# Substitutions in a nanobody against methionine–tRNA ligase

The target was methionine–tRNA ligase from Candidatus Kaiserbacteria bacterium RIFCSPLOWO2_01_FULL_51_21.

Target sequence: MEQEKKDLITLEDFKKVDLRIGTIRTAELVPNTDKLLRLLVDLGEEEPRQIIAGIAPFIPDPATLVGTQCVFVANMAPRELRGLVSSGMLLAARTKDGVFAFLRPTAELPVGTRLT

Starting nanobody, numbered sequentially rather than by an antibody scheme: QVQLQESGGGLVQAGGSLRLSCAASGRTFSIEAIGWFRQAPGKEREFVATIFFFGDLTYYTDSVKGRFTISRDNAKNTVYLQMNSLKPDDTAVYYCAALTDWDVDSRDPKEYAYWGQGTQVTVSS

A model of the two together, with the target as the first chain:
């Protein structure tokens, strides 16, 4: 995979991204798709959000995600995927060597904690 | 911008083989996957196969499993579709397309941001 060199940003640019700690409350395969999971994610709001993530091949049992804290982008524009609305993005790492990993806090944090 | 160019189409007898190529140029670092779709006269465009560059994850429509193989040459920014045991039902215009978003379903043509111009494959009985 070819490396990308991105332009420098300002602090003002970085602050446009709303990064939060969320707890995954449910995780299910999306039927008839290649690799999509439907997540309900608690971000400390009145109701959990639905977020669609392409991670099924890396998670043999989606039930293992329930209760885990991960990092989410909370201000992605909503989009429709296979008739489901996704209102956020799960952050994950994909290395050149083919390793997939989530980003998790080193300690349990209040749901919805904003990262800076 | 990404540009895609297909090649390798043609006329072949049933039971024969063809290899399609999809060469990518431009801002190719943004590509997460290359897929192949096909469209026969009077039919909707249908998914054939996709390869994701991370993990070389591959997906195929059921009617081509075991006969078609998607692969890539990263050094050349080229994806191949090896088509073996061809049947008259495989006759179609074949398009390659690029996904730039990881968190989408590769079988949905609406998710593909860039498309090639198509190459005709005709399988005679």
């Amino acid at each position: 995979m070819e490396q990308e060199k991105k332009d420098l940003i300002t602090l003002e640019d970085f602050k446009k991204v709303d990064l939060r700690i969320g707890t995954i409350r449910t995780a299910e395969l999306v039927p008839n798709t290649d690799k999509l999971l439907r997540l309900l994610v608690d971000l400390g709001e009145e109701e959990p959000r639905q977020i669609i993530a392409g991670i099924a091949p890396f998670i043999p049992d989606p039930a293992t995600l329930v209760g885990t804290q991960c990092v989410f982008v909370a201000n992605m524009a909503p989009r429709e995927l296979r008739g489901l609305v996704s209102s956020g993005m799960l952050l994950a790492a994909r290395t050149k060597d083919g390793v997939f990993a989530f980003l998790r806090p080193t300690a349990e944090l209040p749901v919805g904690t904003r990262l800076t | 911008q990404v540009q895609l160019q297909e090649s390798g189409g043609g006329l072949v007898q049933a039971g024969g083989s063809l290899r399609l190529s999809c060469a990518a140029s431009g801002r190719t670092f943004s590509i997460e996957a290359i897929g192949w779709f096909r469209q026969a006269p009077g039919k909707e465009r249908e998914f054939v196969a996709t390869i994701f560059f991370f993990g070389d994850l591959t997906y195929y429509t059921d009617s081509v499993k075991g006969r078609f193989t998607i692969s890539r040459d990263n050094a050349k920014n080229t994806v191949y579709l090896q088509m073996n045991s061809l049947k008259p039902d495989d006759t179609a215009v074949y398009y390659c397309a690029a996904l730039t978003d990881w968190d989408v379903d590769s079988r949905d043509p609406k998710e593909y941001a860039y498309w090639g111009q198509g190459t005709q494959v005709t399988v005679s009985s």

Every structure and binding outcome below came from prediction, not measurement.

## Glu32Gln/Tyr59His

With Glu32Gln/Tyr59His installed, the nanobody was predicted to be a far inferior binder. In CDR1, Glu32 had formed a salt bridge with target Arg94, which neutral Gln32 only grazed. In CDR2, His59 lay against target Asp34 as tyrosine had. The lost charge pair was a plausible cause, although neither substitution was tested alone.

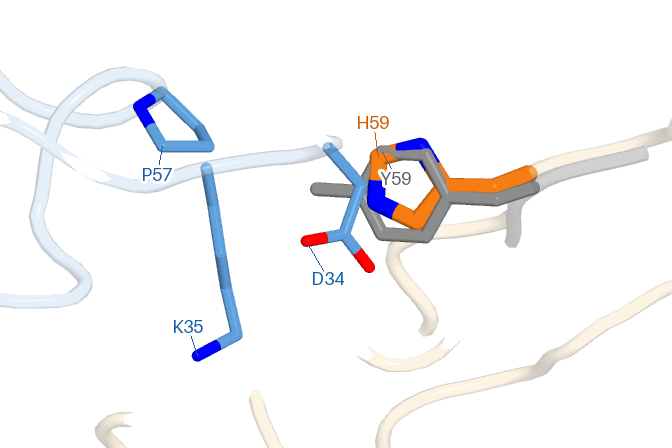
Tyr59His beside target Asp34, Lys35 and Pro57, with the old side chain gray, the new orange and target residues blue. Only one of the repeated predictions is pictured each time, with dashes for its possible hydrogen bonds; a bond that most other predictions lack is treated as absent in the text.

## Phe53Val/Tyr59Arg/Ser106Pro

The prediction classified Phe53Val/Tyr59Arg/Ser106Pro as affinity-reducing. Arg59 turned packing against target Asp34 into a salt bridge, and Val53, replacing a disengaged phenylalanine, brushed target Lys96. In CDR3, Pro106, which cannot donate hydrogen bonds, lost serine's bonds to target Asp34 and rested on neighbouring Lys35. The bridge from Glu32 to target Arg94 also disappeared, and these losses may have outweighed the gains.

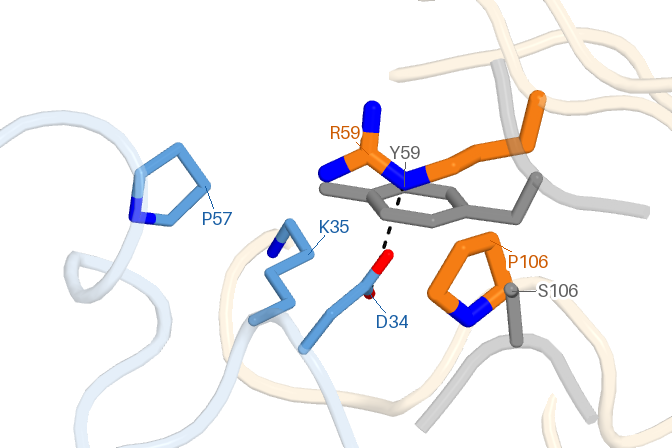
Tyr59Arg/Ser106Pro near target Asp34, Lys35 and Pro57.

## Phe52Trp/Leu57Phe

Here Phe52Trp/Leu57Phe kept predicted binding about steady. These larger CDR2 side chains preserved packing against target Lys35 and Pro57, respectively. Trp52 added a hydrogen bond to target Asp34 and Phe57 reached target Phe58, while binder Trp102 stopped packing against target Gly54. The pair was not retained.

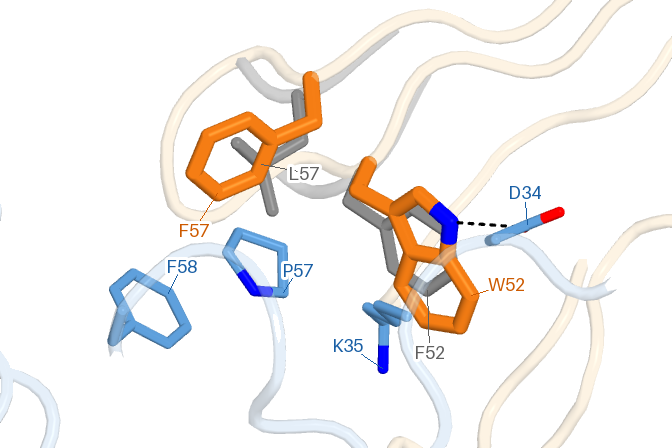
Phe52Trp/Leu57Phe with target Asp34, Lys35, Pro57 and Phe58.

## Asp103Asn/Val104Ala

For the modelled complex, Asp103Asn/Val104Ala was a roughly affinity-neutral change. In CDR3, Asn103 reproduced the similarly shaped aspartate's packing against target Ala53 and hydrogen bond to the target Gly54 backbone. The shorter Ala104 gave up valine's packing against target Leu81, suggesting that this contact mattered little. The starting design remained the incumbent.

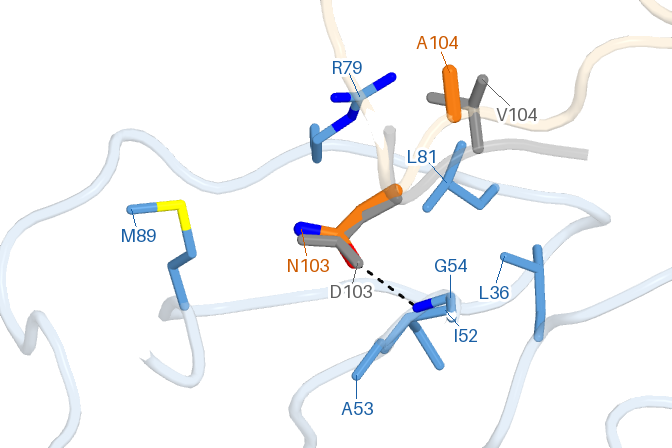
Asp103Asn/Val104Ala among target Ala53, Gly54, Arg79 and Leu81.

## Phe54Tyr/Tyr59Phe/Trp102Asp

Predicted affinity for Phe54Tyr/Tyr59Phe/Trp102Asp was improved, making this variant the incumbent. Tyr54 in CDR2 packed less widely than phenylalanine but kept target Phe58 and Arg94, and its hydroxyl allowed a hydrogen bond to target Lys35. Phe59 extended its packing from target Asp34 to Lys35.

In CDR3, Asp102 exchanged tryptophan's broad packing for a salt bridge with target Arg94, which no longer paired with binder Glu32. Binder Gly55 also gained a backbone hydrogen bond to target Lys96. Polar partners may have suited this basic patch, but no single substitution could be credited.

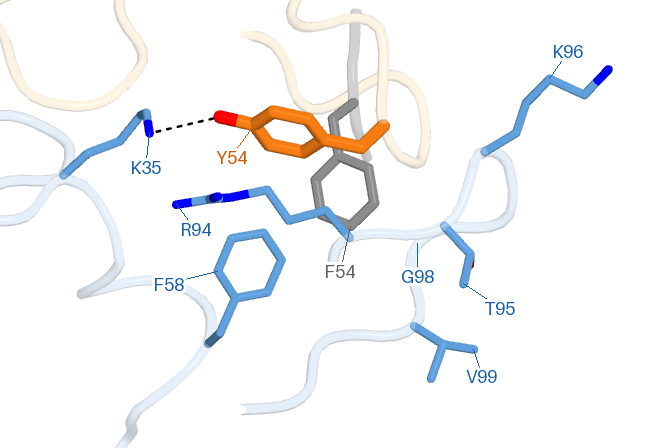
Phe54Tyr beside target Lys35, Phe58 and Arg94.

## Gly55Glu/Arg107Lys

With Gly55Glu/Arg107Lys installed, the nanobody was expected to bind far more weakly than the incumbent. Glu55 met target Phe58 but lost glycine's backbone bond to target Lys96, perhaps because that bond needed glycine's conformational freedom. Lys107 in CDR3 kept the salt bridge to target Asp34 without arginine's packing.

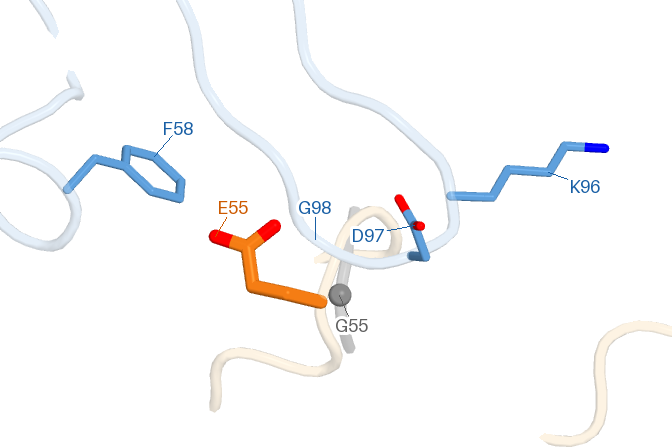
Gly55Glu near target Phe58 and Lys96.

## Asp102Tyr/Asp103Asn

The Asp102Tyr/Asp103Asn mutant was computed to be affinity-reducing. Tyr102 recovered tryptophan-like packing but forfeited the salt bridge to target Arg94. Asn103 still bonded to target Gly54, yet lost packing against target Ala53 and a bridge to target Arg79 that Asp103 made in this incumbent. Removing two charges facing arginines probably cost more than the ring returned.

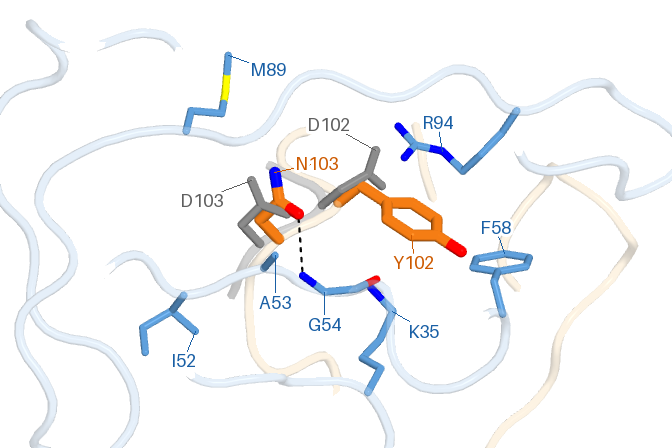
Asp102Tyr/Asp103Asn among target Lys35, Ala53, Gly54 and Arg94.

## Arg27Tyr/Phe29Trp/Asp103Tyr

Here Arg27Tyr/Phe29Trp/Asp103Tyr sharply lowered predicted binding. In the incumbent's CDR1, Arg27 had skimmed target Glu4 and Asp7, and Phe29 had lain against target Glu4 and Lys6. The variant could not be placed reliably, so its contacts were unknown, though a ring at 103 may have fitted poorly beside target Ala53 and Gly54.

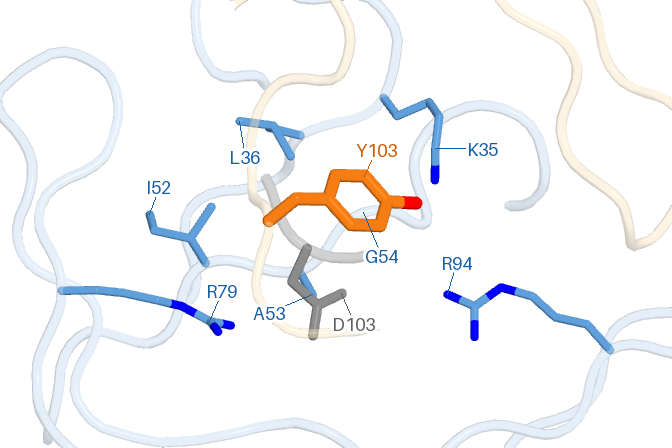
Asp103Tyr laid onto the incumbent's pose, near target Ala53, Gly54 and Arg79.

## Leu57Ile/Phe59Leu

In the modelled complex, Leu57Ile/Phe59Leu was a strongly affinity-reducing change. Residue 57 shifted from target Pro57 to Phe58, while Leu59 kept target Asp34 but lost Lys35. A flat ring may have covered the lysine's aliphatic stem better, but these modest differences did not explain so large a decline.

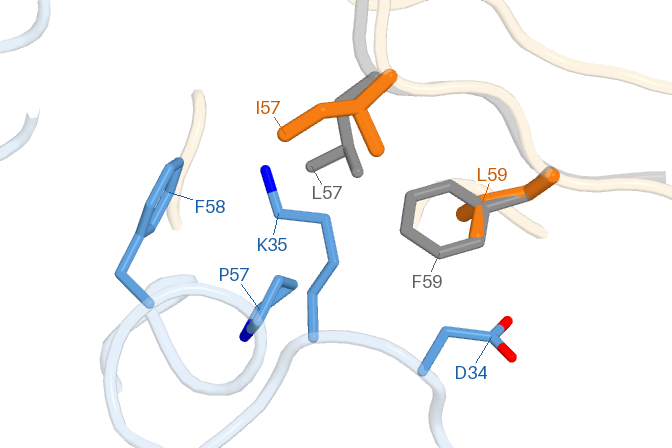
Leu57Ile/Phe59Leu with target Asp34, Lys35, Pro57 and Phe58.

## Gly26Asp/Phe52Leu/Asp103Ser

Predicted affinity for Gly26Asp/Phe52Leu/Asp103Ser was severely compromised. Gly26 in CDR1 had made no lasting contact, whereas the other substitutions removed a ring lying against target Lys35 and a carboxylate paired with target Arg79. Either loss could have mattered, but no dependable pose emerged to show the new contacts.

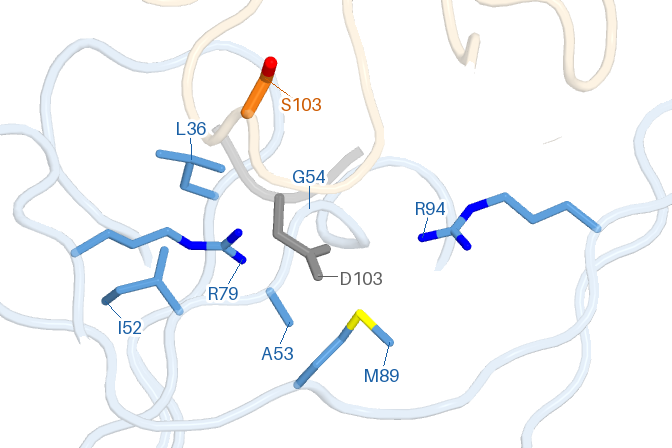
Asp103Ser superimposed on the incumbent's pose, beside target Ala53, Gly54 and Arg79.

## Asp103Trp/Asp105Arg

With Asp103Trp/Asp105Arg installed, the design was predicted to be a much poorer binder. These CDR3 aspartates had paired with target Arg79 and Arg82, respectively. Bulk and positive charge probably suited those arginines badly, although the variant's placement was too uncertain to confirm this.

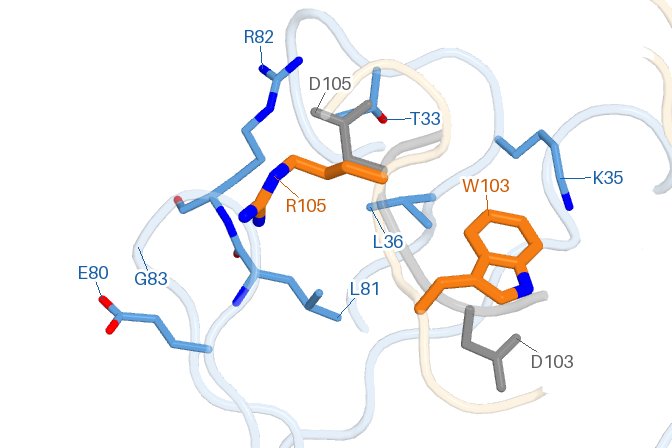
Asp103Trp/Asp105Arg laid onto the incumbent's pose, near target Leu36, Leu81 and Arg82.

## Arg27Asn/Asp103Phe

The prediction classed Arg27Asn/Asp103Phe as strongly affinity-reducing. Asn27 lost arginine's marginal contacts. Phe103 leaned on target Arg94, abandoning aspartate's interactions with target Ala53, Gly54 and Arg79. A nonpolar ring could supply neither the hydrogen bond nor the salt bridge, which likely contributed.

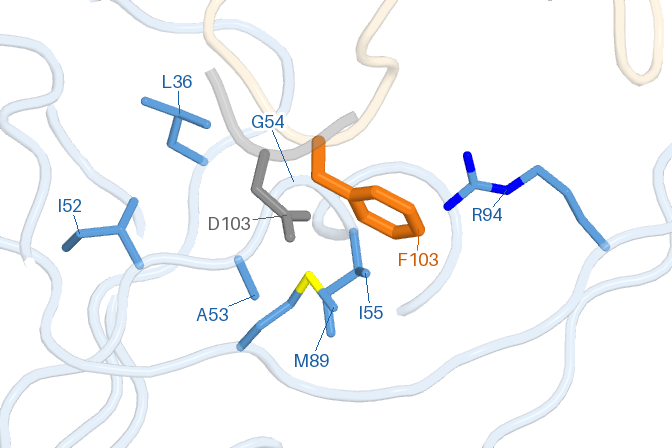
Asp103Phe among target Ala53, Gly54 and Arg94.

## Asp101Asn/Val104Ser

Here Asp101Asn/Val104Ser raised predicted binding, and both substitutions joined the incumbent. Asn101 in CDR3 surrendered the salt bridge to target Arg79, which paired with binder Glu111 instead. Ser104 lost valine's packing against target Leu81 and only grazed target Leu36 and Arg79. Less crowding of negative charge in the loop may have helped, but the contacts offered no clear explanation.

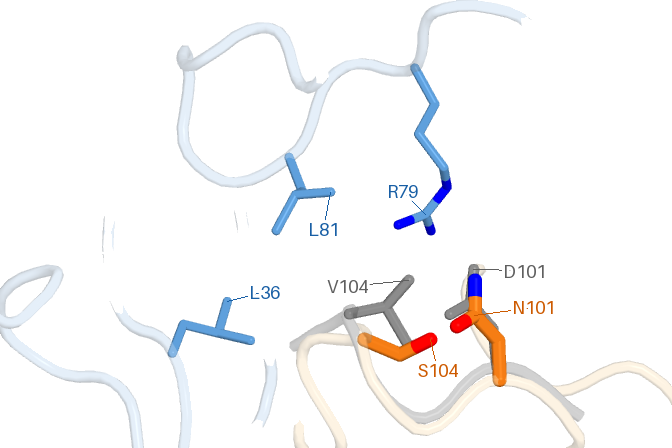
Asp101Asn/Val104Ser beside target Leu36, Arg79 and Leu81.

## Arg27Tyr/Tyr54Val/Asp105Glu

For the modelled complex, Arg27Tyr/Tyr54Val/Asp105Glu reduced affinity greatly. Tyr27 lost the salt bridge that Arg27 had by then formed with target Asp7. The small Val54 retained target Arg94 but lost the hydrogen bond to target Lys35 and packing against target Phe58. The longer Glu105 left target Arg82 and, despite new hydrogen bonds, sat near the like charge of target Asp34. Each substitution could have contributed.

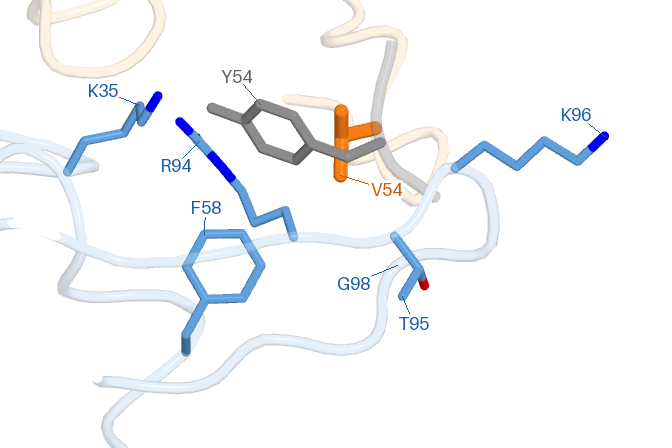
Tyr54Val near target Lys35, Phe58 and Arg94.

## Phe53Trp/Ser106Asn

Predicted affinity for Phe53Trp/Ser106Asn was improved, and the pair was retained. Both original residues had made only glancing contact in the incumbent. Trp53 in CDR2 packed against target Thr95 and Lys96, while Asn106 packed against and hydrogen-bonded to target Asp34. Their longer reach apparently outweighed the loss of a backbone hydrogen bond from binder Asp102 to target Lys35.

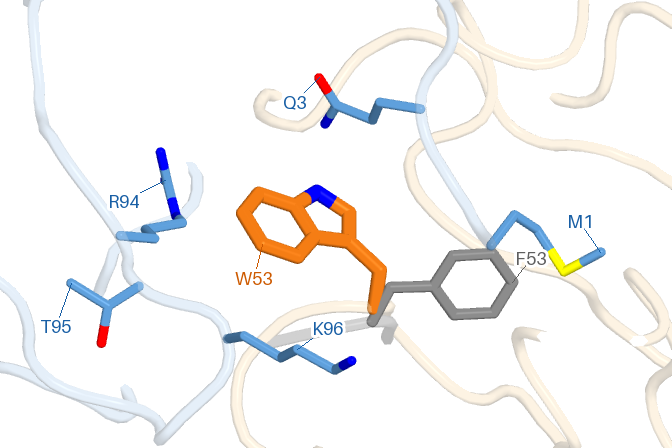
Phe53Trp beside target Thr95 and Lys96.

## The resulting design

The best design carried Phe53Trp/Phe54Tyr/Tyr59Phe/Asp101Asn/Trp102Asp/Val104Ser/Ser106Asn. It was predicted to bind far better than the start, with a confidently modelled interface.

Final sequence: QVQLQESGGGLVQAGGSLRLSCAASGRTFSIEAIGWFRQAPGKEREFVATIFWYGDLTFYTDSVKGRFTISRDNAKNTVYLQMNSLKPDDTAVYYCAALTNDDSDNRDPKEYAYWGQGTQVTVSS

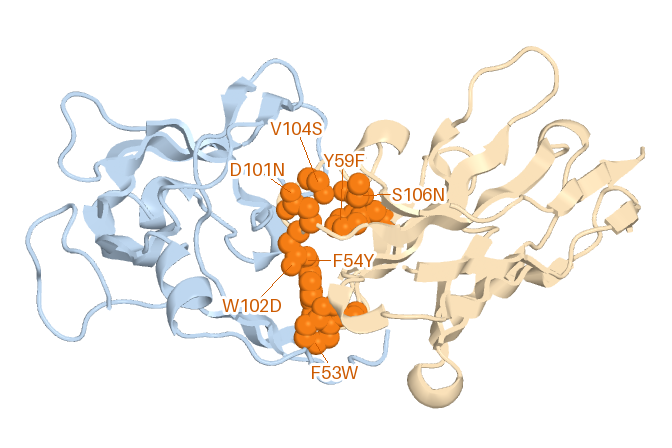
The final complex, with the target pale blue, the binder pale orange and side chains differing from the start as orange spheres.

## What the predictions favored

Because substitutions always came in groups, preferences at single positions remained inferences. In CDR3, the predictions favored acids facing target arginines: Asp102 with Arg94, Asp105 with Arg82 and Glu111 with Arg79. Position 103 suited a compact polar side chain, preferably aspartate, against target Ala53 and Gly54. Asn106 and Arg107 complemented target Asp34, while neutral polar residues sufficed at 101 and 104.

In CDR2, they favored aromatics: Phe52 and Phe59 against target Lys35, Trp53 against target Thr95 and Lys96, and Tyr54 both packing and hydrogen-bonding. Gly55 supplied a backbone bond and Leu57 covered target Pro57, while Arg27 and Phe29 in CDR1 engaged the target's N-terminal stretch.

The changes to avoid, judging from variants with weaker predicted binding, were aromatics or serine at binder position 103, a longer or positive side chain at 105, proline at 106, replacement of Arg27 or Gly55, and aliphatic residues in place of the CDR2 rings.